A tyrosine, with its broad ring and hydrogen-bonding tip, stands out among the loops that make up most of this binding site. It belongs to our target, the putative N-acetylmannosamine-6-phosphate 2-epimerase of Latilactobacillus sakei subsp. sakei.

Target sequence: MKNNFLDKVKDRLIISCQALADEPLHSSFIMARMARAAYEAGASAIRANSVVDVQAIMDTVELPVIGLDKVDYSDAPIYITPTIKEMRGIAATGAAVVACDVTGRPRPHGEQLATIVETMRTEYPDTLLMADTASLDDVKEANRLGFDIIGTTMYGYTPATEGCNIADNDFEYLKQVLAMSKAPVIAEGKIDSPEKAVTALKLGCHSVVVGSSITRPQLIAKTYIDAVNEL

Starting minibinder, 73 residues: DDDDDDDDDDRRRFERLWRDFEDFQRNLSDDPRRNADEWRHFLRQMEGFYGRFMTPEQRLEFNRAQRRFNRDI

Predicted complex (target, then binder):
Amino acid sequence: MKNNFLDKVKDRLIISCQALADEPLHSSFIMARMARAAYEAGASAIRANSVVDVQAIMDTVELPVIGLDKVDYSDAPIYITPTIKEMRGIAATGAAVVACDVTGRPRPHGEQLATIVETMRTEYPDTLLMADTASLDDVKEANRLGFDIIGTTMYGYTPATEGCNIADNDFEYLKQVLAMSKAPVIAEGKIDSPEKAVTALKLGCHSVVVGSSITRPQLIAKTYIDAVNEL
Amino acid sequence: DDDDDDDDDDRRRFERLWRDFEDFQRNLSDDPRRNADEWRHFLRQMEGFYGRFMTPEQRLEFNRAQRRFNRDI
């Protein structure tokens, strides 16, 4: 039986707690404390990177987790949960959702996304799969492969979509994703104000993920410091 | 054509671009907007060379840069 993640997050906010190795808050202990802060504020779920961070967060808060695993390989340009190894590793934590790159770009080791999805459905039938997409073609592929959740995550973060922003042209791209998706849509990427998050929900997104604007204090502080220093 | 002059020109362009990219990474500005603009320049210009001229080590370095400059997702 698939889990109840989608019911828990409907019309609510998901907070992304991530810090890469070169960031000041890189630590599974700190990410777990960040998730505790998100929980106290009323977040409905956490998005997190790596097995150790996902495990630490799940040990600390009673929130469902969207897990992913950022790993670099030399033979392919994708890094969000790129192989079956990363997919299995995240699912084995008990995360409610595993998110992976669905941008049509090659995967490491010549792996095929369709085979990865089949494997996950067999081995982890209760785990939801979230497609991190960058284009309407990616949404079509996620529909075809039967992903449970369509994310706008990679829009503006691939070479083909460089410079694009989800809010551009009165959220025109997001409206097109919503019209095309056969699964619930979760808006993610450059949601940097409460107003944008509310707009995404009003347009029909199932939920919204916010990351850096909440959980990267070095970036948040920079906005104040820059404004003060511009005087 | 087995000795396409366009391939030689593209390789020289890639080699110059790669050196500039390495210099950019070593000499990041303290202004994150300038760094983001320069990253966008490299991302757009180097994507076509990813499978053509980048070595495995260069692809790994480029992928790490993508992660570094796309870290908010």
């Amino acid at each position: 039986m698939k889990n109840n993640f989608l019911d828990k997050v409907k019309d609510r906010l998901i907070i992304s707690c991530q810090a890469l190795a070169d960031e000041p808050l890189h630590s599974s202990f700190i990410m777990a404390r960040m998730a505790r802060a998100a929980y106290e504020a009323g977040a409905s779920a956490i998005r997190a990177n790596s097995v150790v961070d996902v495990q630490a967060i799940m040990d600390t808060v009673e929130l469902p987790v969207i897990g992913l695993d950022k790993v670099d390989y030399s033979d392919a340009p994708i890094y969000i949960t790129p192989t079956i190894k990363e997919m299995r590793g995240i699912a084995a934590t008990g995360a409610a959702v595993v998110a992976c790159d669905v941008t049509g770009r090659p995967r490491p080791h010549g792996e095929q996304l369709a085979t990865i999805v089949e494997t996950m459905r067999t081995e982890y039938p209760d785990t939801l799969l979230m497609a991190d997409t960058a284009s309407l073609d990616d949404v079509k592929e996620a529909n075809r492969l039967g992903f449970d959740i369509i994310g706008t995550t990679m829009y503006g973060y691939t070479p083909a979509t460089e410079g694009c922003n989800i809010a551009d042209n009165d959220f025109e791209y997001l409206k097109q994703v919503l019209a095309m998706s056969k699964a619930p849509v979760i808006a993610e990427g450059k949601i940097d104000s409460p107003e944008k998050a509310v707009t995404a929900l009003k347009l029909g997104c199932h939920s919204v993920v916010v990351g850096s604007s909440i959980t990267r204090p070095q970036l948040i502080a920079k906005t104040y410091i820059d404004a003060v220093n511009e005087l | 054509d087995d000795d396409d002059d366009d391939d030689d020109d593209d390789r020289r362009r890639f080699e110059r671009l790669w050196r500039d990219f390495e210099d950019f990474q070593r000499n990041l500005s303290d202004d994150p907007r300038r760094n983001a603009d320069e990253w966008r320049h490299f991302l757009r210009q180097m994507e076509g060379f990813y499978g053509r001229f980048m070595t495995p080590e260069q692809r790994l370095e480029f992928n790490r840069a993508q992660r570094r400059f796309n870290r908010d997702i």

Every structure and binding effect here is computed, not measured. Each design is compared with its parent, the best design so far.

## Design 1: N70H

Q: What's the binding outcome of N70H in a binder loop?

A: A predicted improvement. The starting binder has no reliable placement on the target. With histidine, it settles against target Y157 and E162, hydrogen bonding to E162 and the Y157 backbone. A ring that can both pack and hydrogen bond plausibly suits this aromatic and acidic pair. This becomes the parent.

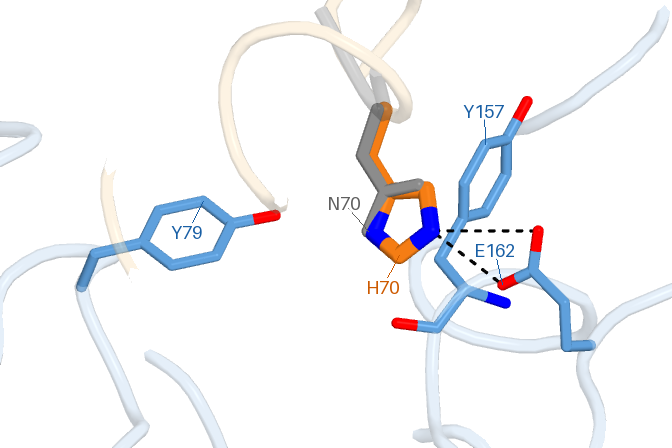
N70H near target Y79, Y157 and E162, with the old side chain gray, the new one orange and target residues blue. Dashes in these pictures mark polar contacts in a single prediction; the description keeps to bonds found in a majority of the models.

## Design 2: D23R/W39F/R71P

Q: What does D23R/W39F/R71P do to the interaction?

A: It loosens the predicted interaction greatly, leaving no dependable pose. Binder D23 has no steady contact to lose, but W39 in helix 2 hydrogen bonds to target E162, and loop residue R71 bonds through its backbone to target R216. Phenylalanine lacks tryptophan's donor and proline constrains the backbone, so either could contribute.

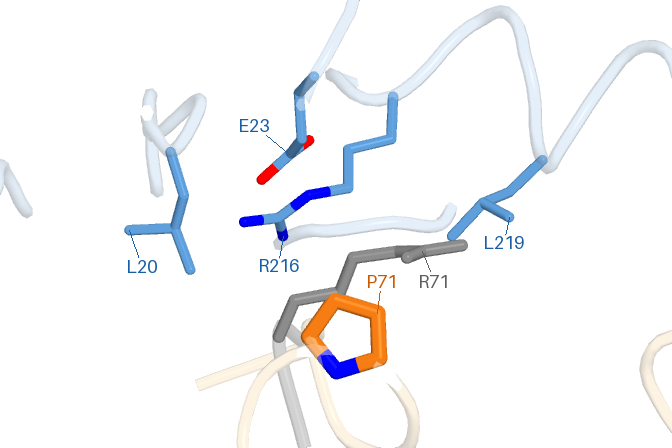
R71P beside target L20, E23, R216 and L219.

## Design 3: L60T/R64Y/R71W

Q: If you tried L60T/R64Y/R71W, what would you anticipate?

A: A decline in predicted binding, with uncertain docking. In the parent's helix 3, L60 rests on target D72, Y73 and S74, while R64 only grazes that aspartate. Threonine may cover the loop less well, or tryptophan may fit poorly beside target R216.

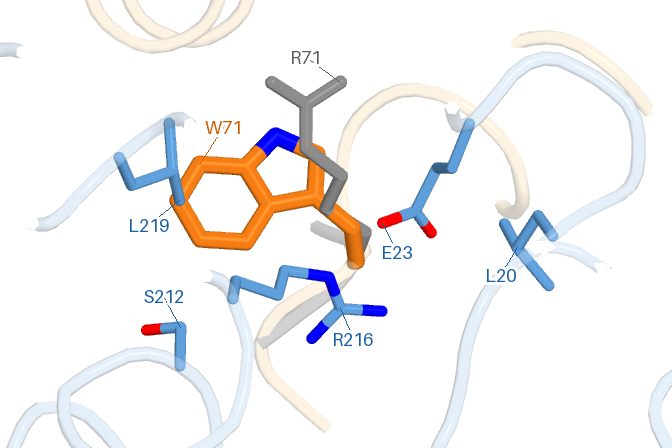
R71W with target L20, E23, S212, R216 and L219.

## Design 4: W39N/L43K/Q66I

Q: Would W39N/L43K/Q66I hurt how this binder sticks?

A: Yes, it's predicted to hurt badly, and no clear pose emerges. Binder W39 and L43 together cover target E162, with L43 also reaching P159. Binder Q66, in helix 3, makes only faint contact. Turning two hydrophobic side chains polar may undo helix 2's packing, even with a lysine near the glutamate.

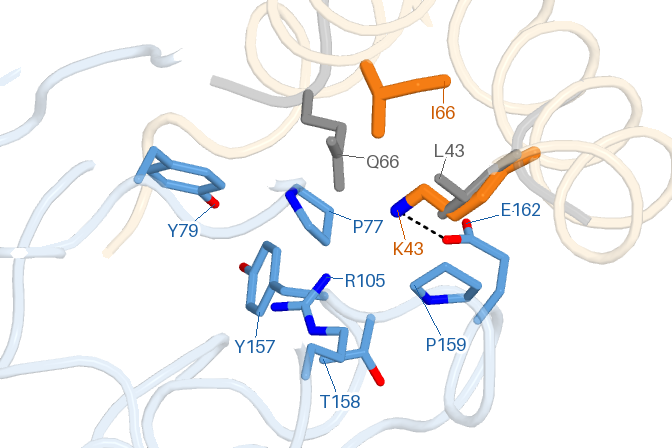
L43K and Q66I near target P77, Y79, P159 and E162.

## Design 5: A36R

Q: How does binding fare with A36R?

A: It's predicted to weaken. Neither side chain at this helix 2 position steadily touches the target, so the effect looks indirect. Binder W39 loses its hold on target E162, H70 stops packing there, and binder D31 approaches the like-charged target E230. New contacts with target D22 and D226 apparently don't compensate.

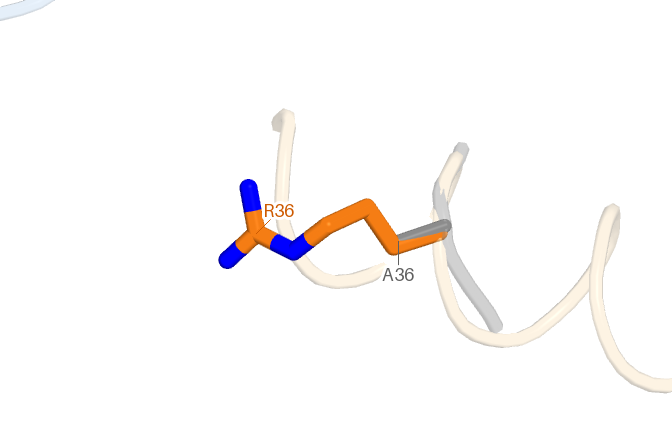
A36R, with no target residue close enough to draw.

## Design 6: Q45N/Y50F/Q66L

Q: What does Q45N/Y50F/Q66L do to the binder's hold?

A: It loosens the modelled hold sharply, and the placement becomes unreliable. Binder Y50, in helix 2, lies on target A76 and P77 and hydrogen bonds to the A76 backbone. Binder Q45 and Q66 make little or no contact, so the missing hydroxyl is a reasonable suspect, though it isn't tested alone.

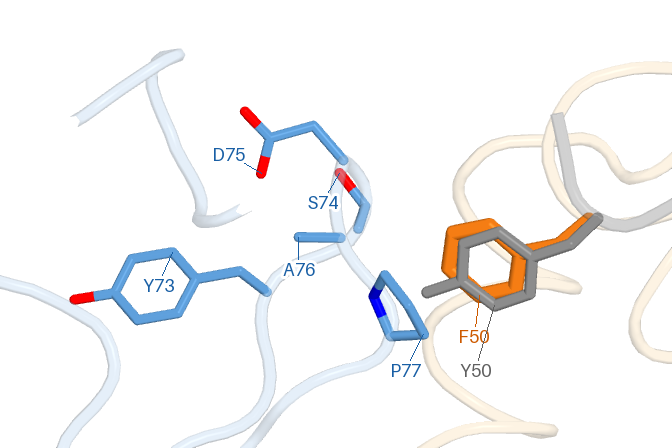
Y50F beside the target stretch from Y73 to P77.

## Design 7: W39F/M46L/E47D

Q: What would you expect from W39F/M46L/E47D?

A: A drop in computed binding, without a convincing pose. All three sit in helix 2, where M46 has no steady target partner. Phenylalanine cannot keep W39's hydrogen bond to target E162, and the shorter aspartate may not reach target P159 as E47 does.

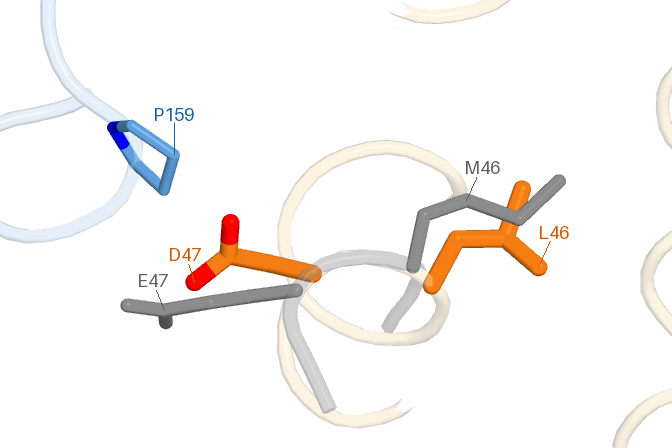
E47D and M46L with target P159.

## Design 8: D30R/H70N/R71L

Q: Would D30R/H70N/R71L hurt binding?

A: Yes, these loop mutations are predicted to hurt, leaving the docking unresolved. Binder D30 only brushes target K222, while R71 leans on target R216 and L219. H70N undoes the first design's gain by removing the ring beside target Y157, which may explain the decline.

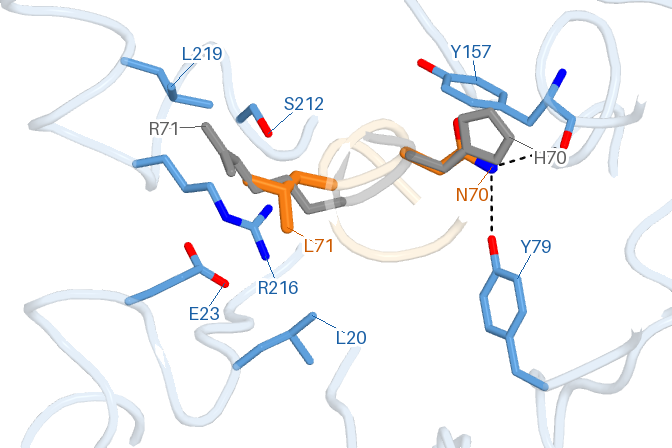
R71L and H70N near target Y79, Y157, R216 and L219.

## Design 9: R71D

Q: What's the binding outcome of R71D?

A: A predicted reduction, with no settled pose. Binder R71 sits close to the positive target R216, so reversing its charge looks attractive. But aspartate gives up the long side chain that packs against target R216 and L219, and target E23 could repel it. Packing may matter more here than pairing charges.

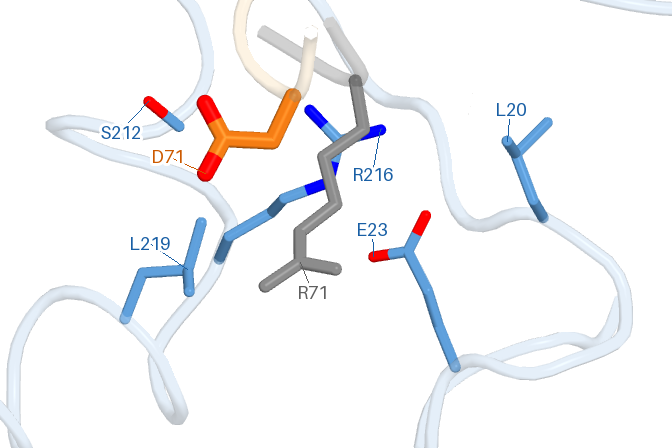
R71D among target L20, E23, S212, R216 and L219.

## Design 10: M46L

Q: What does M46L alone do to the interaction?

A: It loosens it in the prediction. Neither residue has a steady target contact. Elsewhere, binder R71 stops packing against target R216 and pairs with target D22, while binder Y50 gains a bond to the target Y73 backbone. A shift in the binder's own packing is possible, but the contacts give no clear cause.

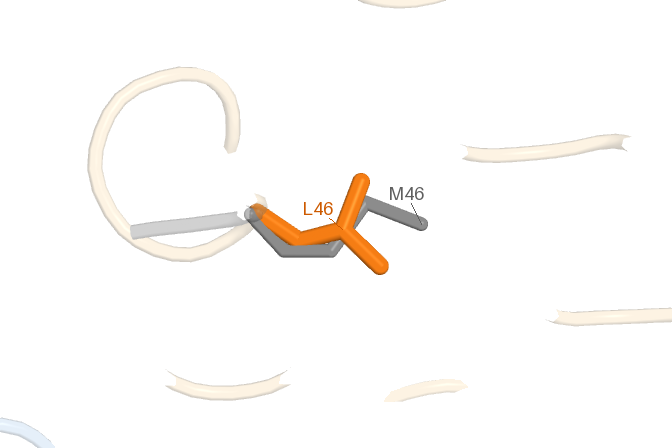
M46L, with no target residue near enough to show.

## Design 11: L43W/E47Y/R59H

Q: If you tried L43W/E47Y/R59H, what would follow?

A: Weaker predicted binding and a doubtful placement. Binder L43 and E47 already meet target P159, so larger rings may crowd that loop. In helix 3, histidine may also be too short to keep R59's hydrogen bond to the target S74 backbone.

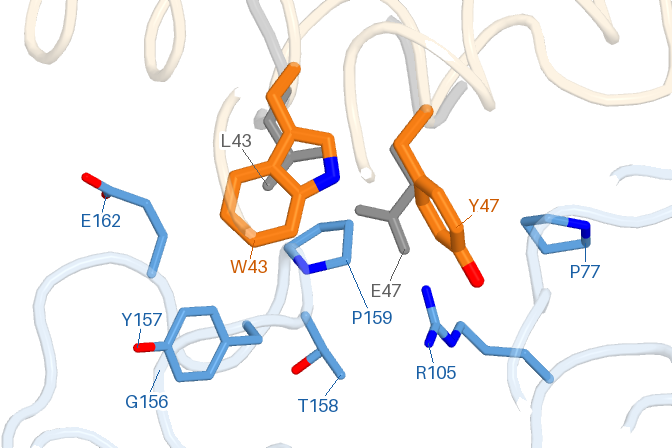
L43W and E47Y near target Y157, T158, P159 and E162.

## Design 12: P32R/R40G/R71L

Q: Would P32R/R40G/R71L hurt the binder's grip?

A: No, it's predicted to help slightly. In helix 2, R32 replaces a glancing contact with a salt bridge to target D226, while G40 gives up most contact with target E162. Binder L71 keeps the backbone bond to target R216 and extends the packing to target L20 and E23, without arginine's like charge.

Binder Y50 loses its hold on target A76 and P77, perhaps limiting the gain. No single mutation can take the credit, and all three carry forward.

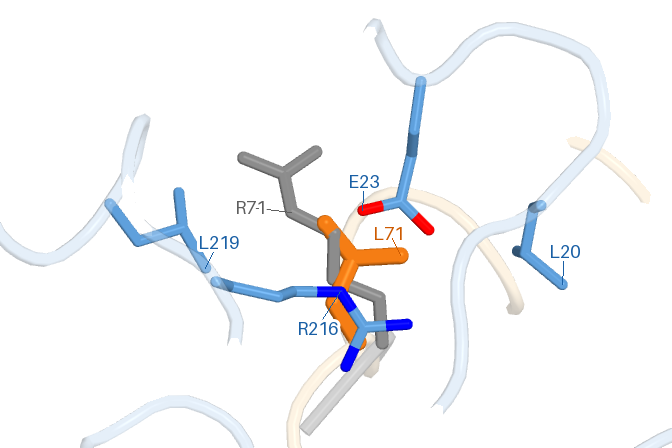
R71L with target L20, E23, R216 and L219.

## Design 13: D30W/L60H/L71K

Q: How does binding turn out with D30W/L60H/L71K?

A: Much weaker, by prediction, with no trustworthy pose. Binder D30 has no steady contact in this parent. Lysine returns a positive charge to the neighborhood of target R216, and histidine replaces the leucine lying across target D72 to S74. Either could spoil the packing.

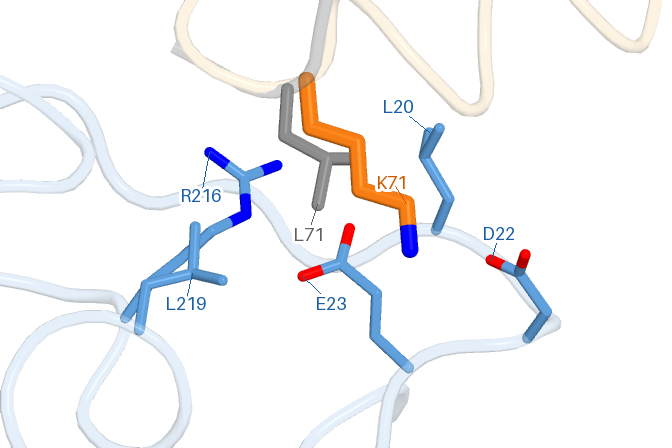
L71K near target L20, D22, E23, R216 and L219.

## Design 14: H41F/G48P/G51F

Q: What does H41F/G48P/G51F do to the interaction?

A: It tightens the predicted interaction greatly. None of the old residues steadily touches the target, but F51 now reaches from a binder loop to target P77 and P106. Aromatic rings often stack well on prolines. Binder Y50 regains its bond to the target A76 backbone, and binder R32 gains one to the target L219 backbone.

F41 and P48 in helix 2 make no lasting target contact, though they may reshape the binder, so F51 cannot claim the gain alone. All three join the parent.

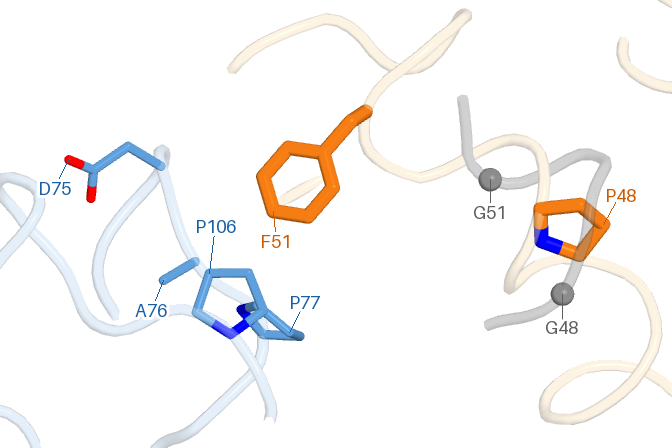
G51F and G48P near target D75, A76, P77 and P106, with the old binder laid onto the new pose.

## Design 15: L60Y/Q66Y/L71R

Q: What would you anticipate from L60Y/Q66Y/L71R?

A: A large predicted decline, despite new polar contacts. Binder Y66 trades a bond to the target P77 backbone for bonds to target R105 and the Y157 backbone, and binder R71 forms a salt bridge with target D22. However, binder Y60 loses leucine's packing against target Y73 and S74, and binder R32 lets go of target L219. The lost fit may outweigh the added bonds.

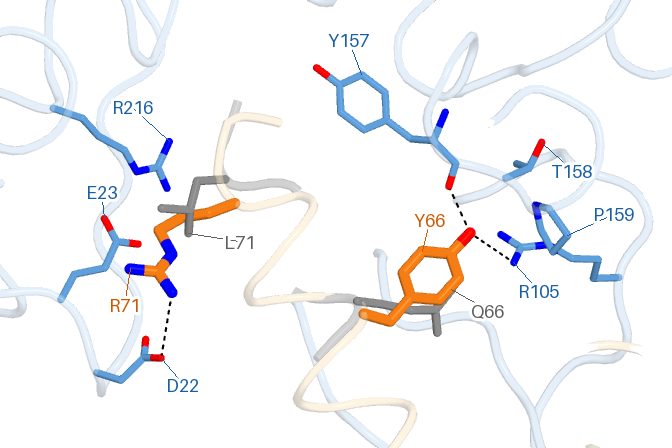
L71R and Q66Y with target D22, R105, Y157 and R216.

## Design 16: D30R/R33D/W39F

Q: Would D30R/R33D/W39F hurt how the binder sticks?

A: Yes, it's expected to. Binder position 30 keeps its backbone bond to target K222, position 33 still has no steady partner, and position 39 loses only a light touch on target E162. The cost may lie elsewhere: binder R32 and H70 lose hydrogen bonds to target L219 and Y79, and binder L43 leaves target E162.

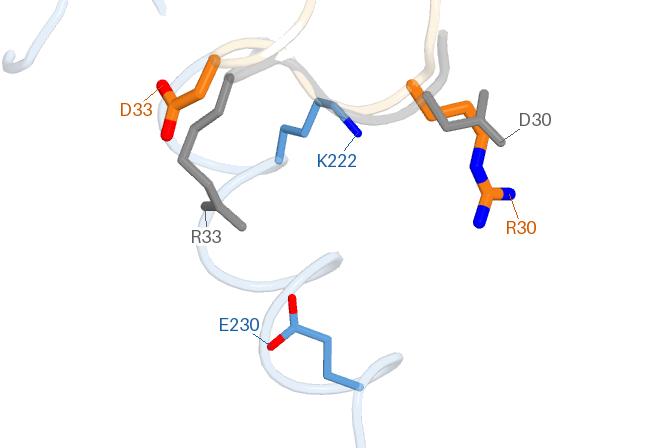
D30R and R33D near target K222 and E230.

## What this target wants

Design 14 is the best overall, with a confidently modelled interface and far better predicted binding than the start. It carries P32R/R40G/H41F/G48P/G51F/N70H/R71L.

Final sequence: DDDDDDDDDDRRRFERLWRDFEDFQRNLSDDRRRNADEWGFFLRQMEPFYFRFMTPEQRLEFNRAQRRFHLDI

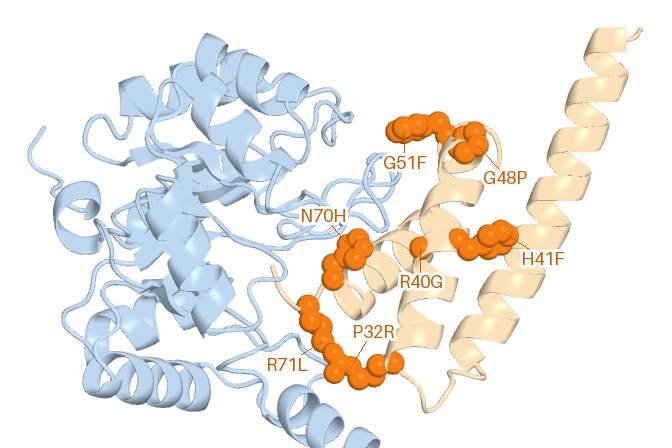
The final complex, with the target pale blue, the binder pale orange and side chains that differ from the start as orange spheres.

In the binder's tail, the predictions favor histidine at 70, the only gain isolated by a single mutation. It ends up against target Y157 and hydrogen bonded to target Y79. At 71 they lean toward leucine, which packs beside target R216 without adding charge. The binder's own D72 and I73, never varied, add hydrogen bonds around target S212 and packing against target T153, M154 and Y157.

Along the target loop from D72 to Y79, the favored binder offers leucine at 60, aromatic rings at 50 and 51, and a salt bridge from R67 to target D72. Binder Y50, R59, N63 and Q66 hydrogen bond to that loop's backbone. In helix 2, L43 and E47 cover target P159, while R32 reaches target L219 and K222.

The predictions argue against aspartate at 71 and against A36R and M46L, even though those two make no steady target contact. More tentatively, since these mutations come only in groups, they discourage replacing binder W39, L43, E47, L60 or Q66, or returning a positive charge to 71.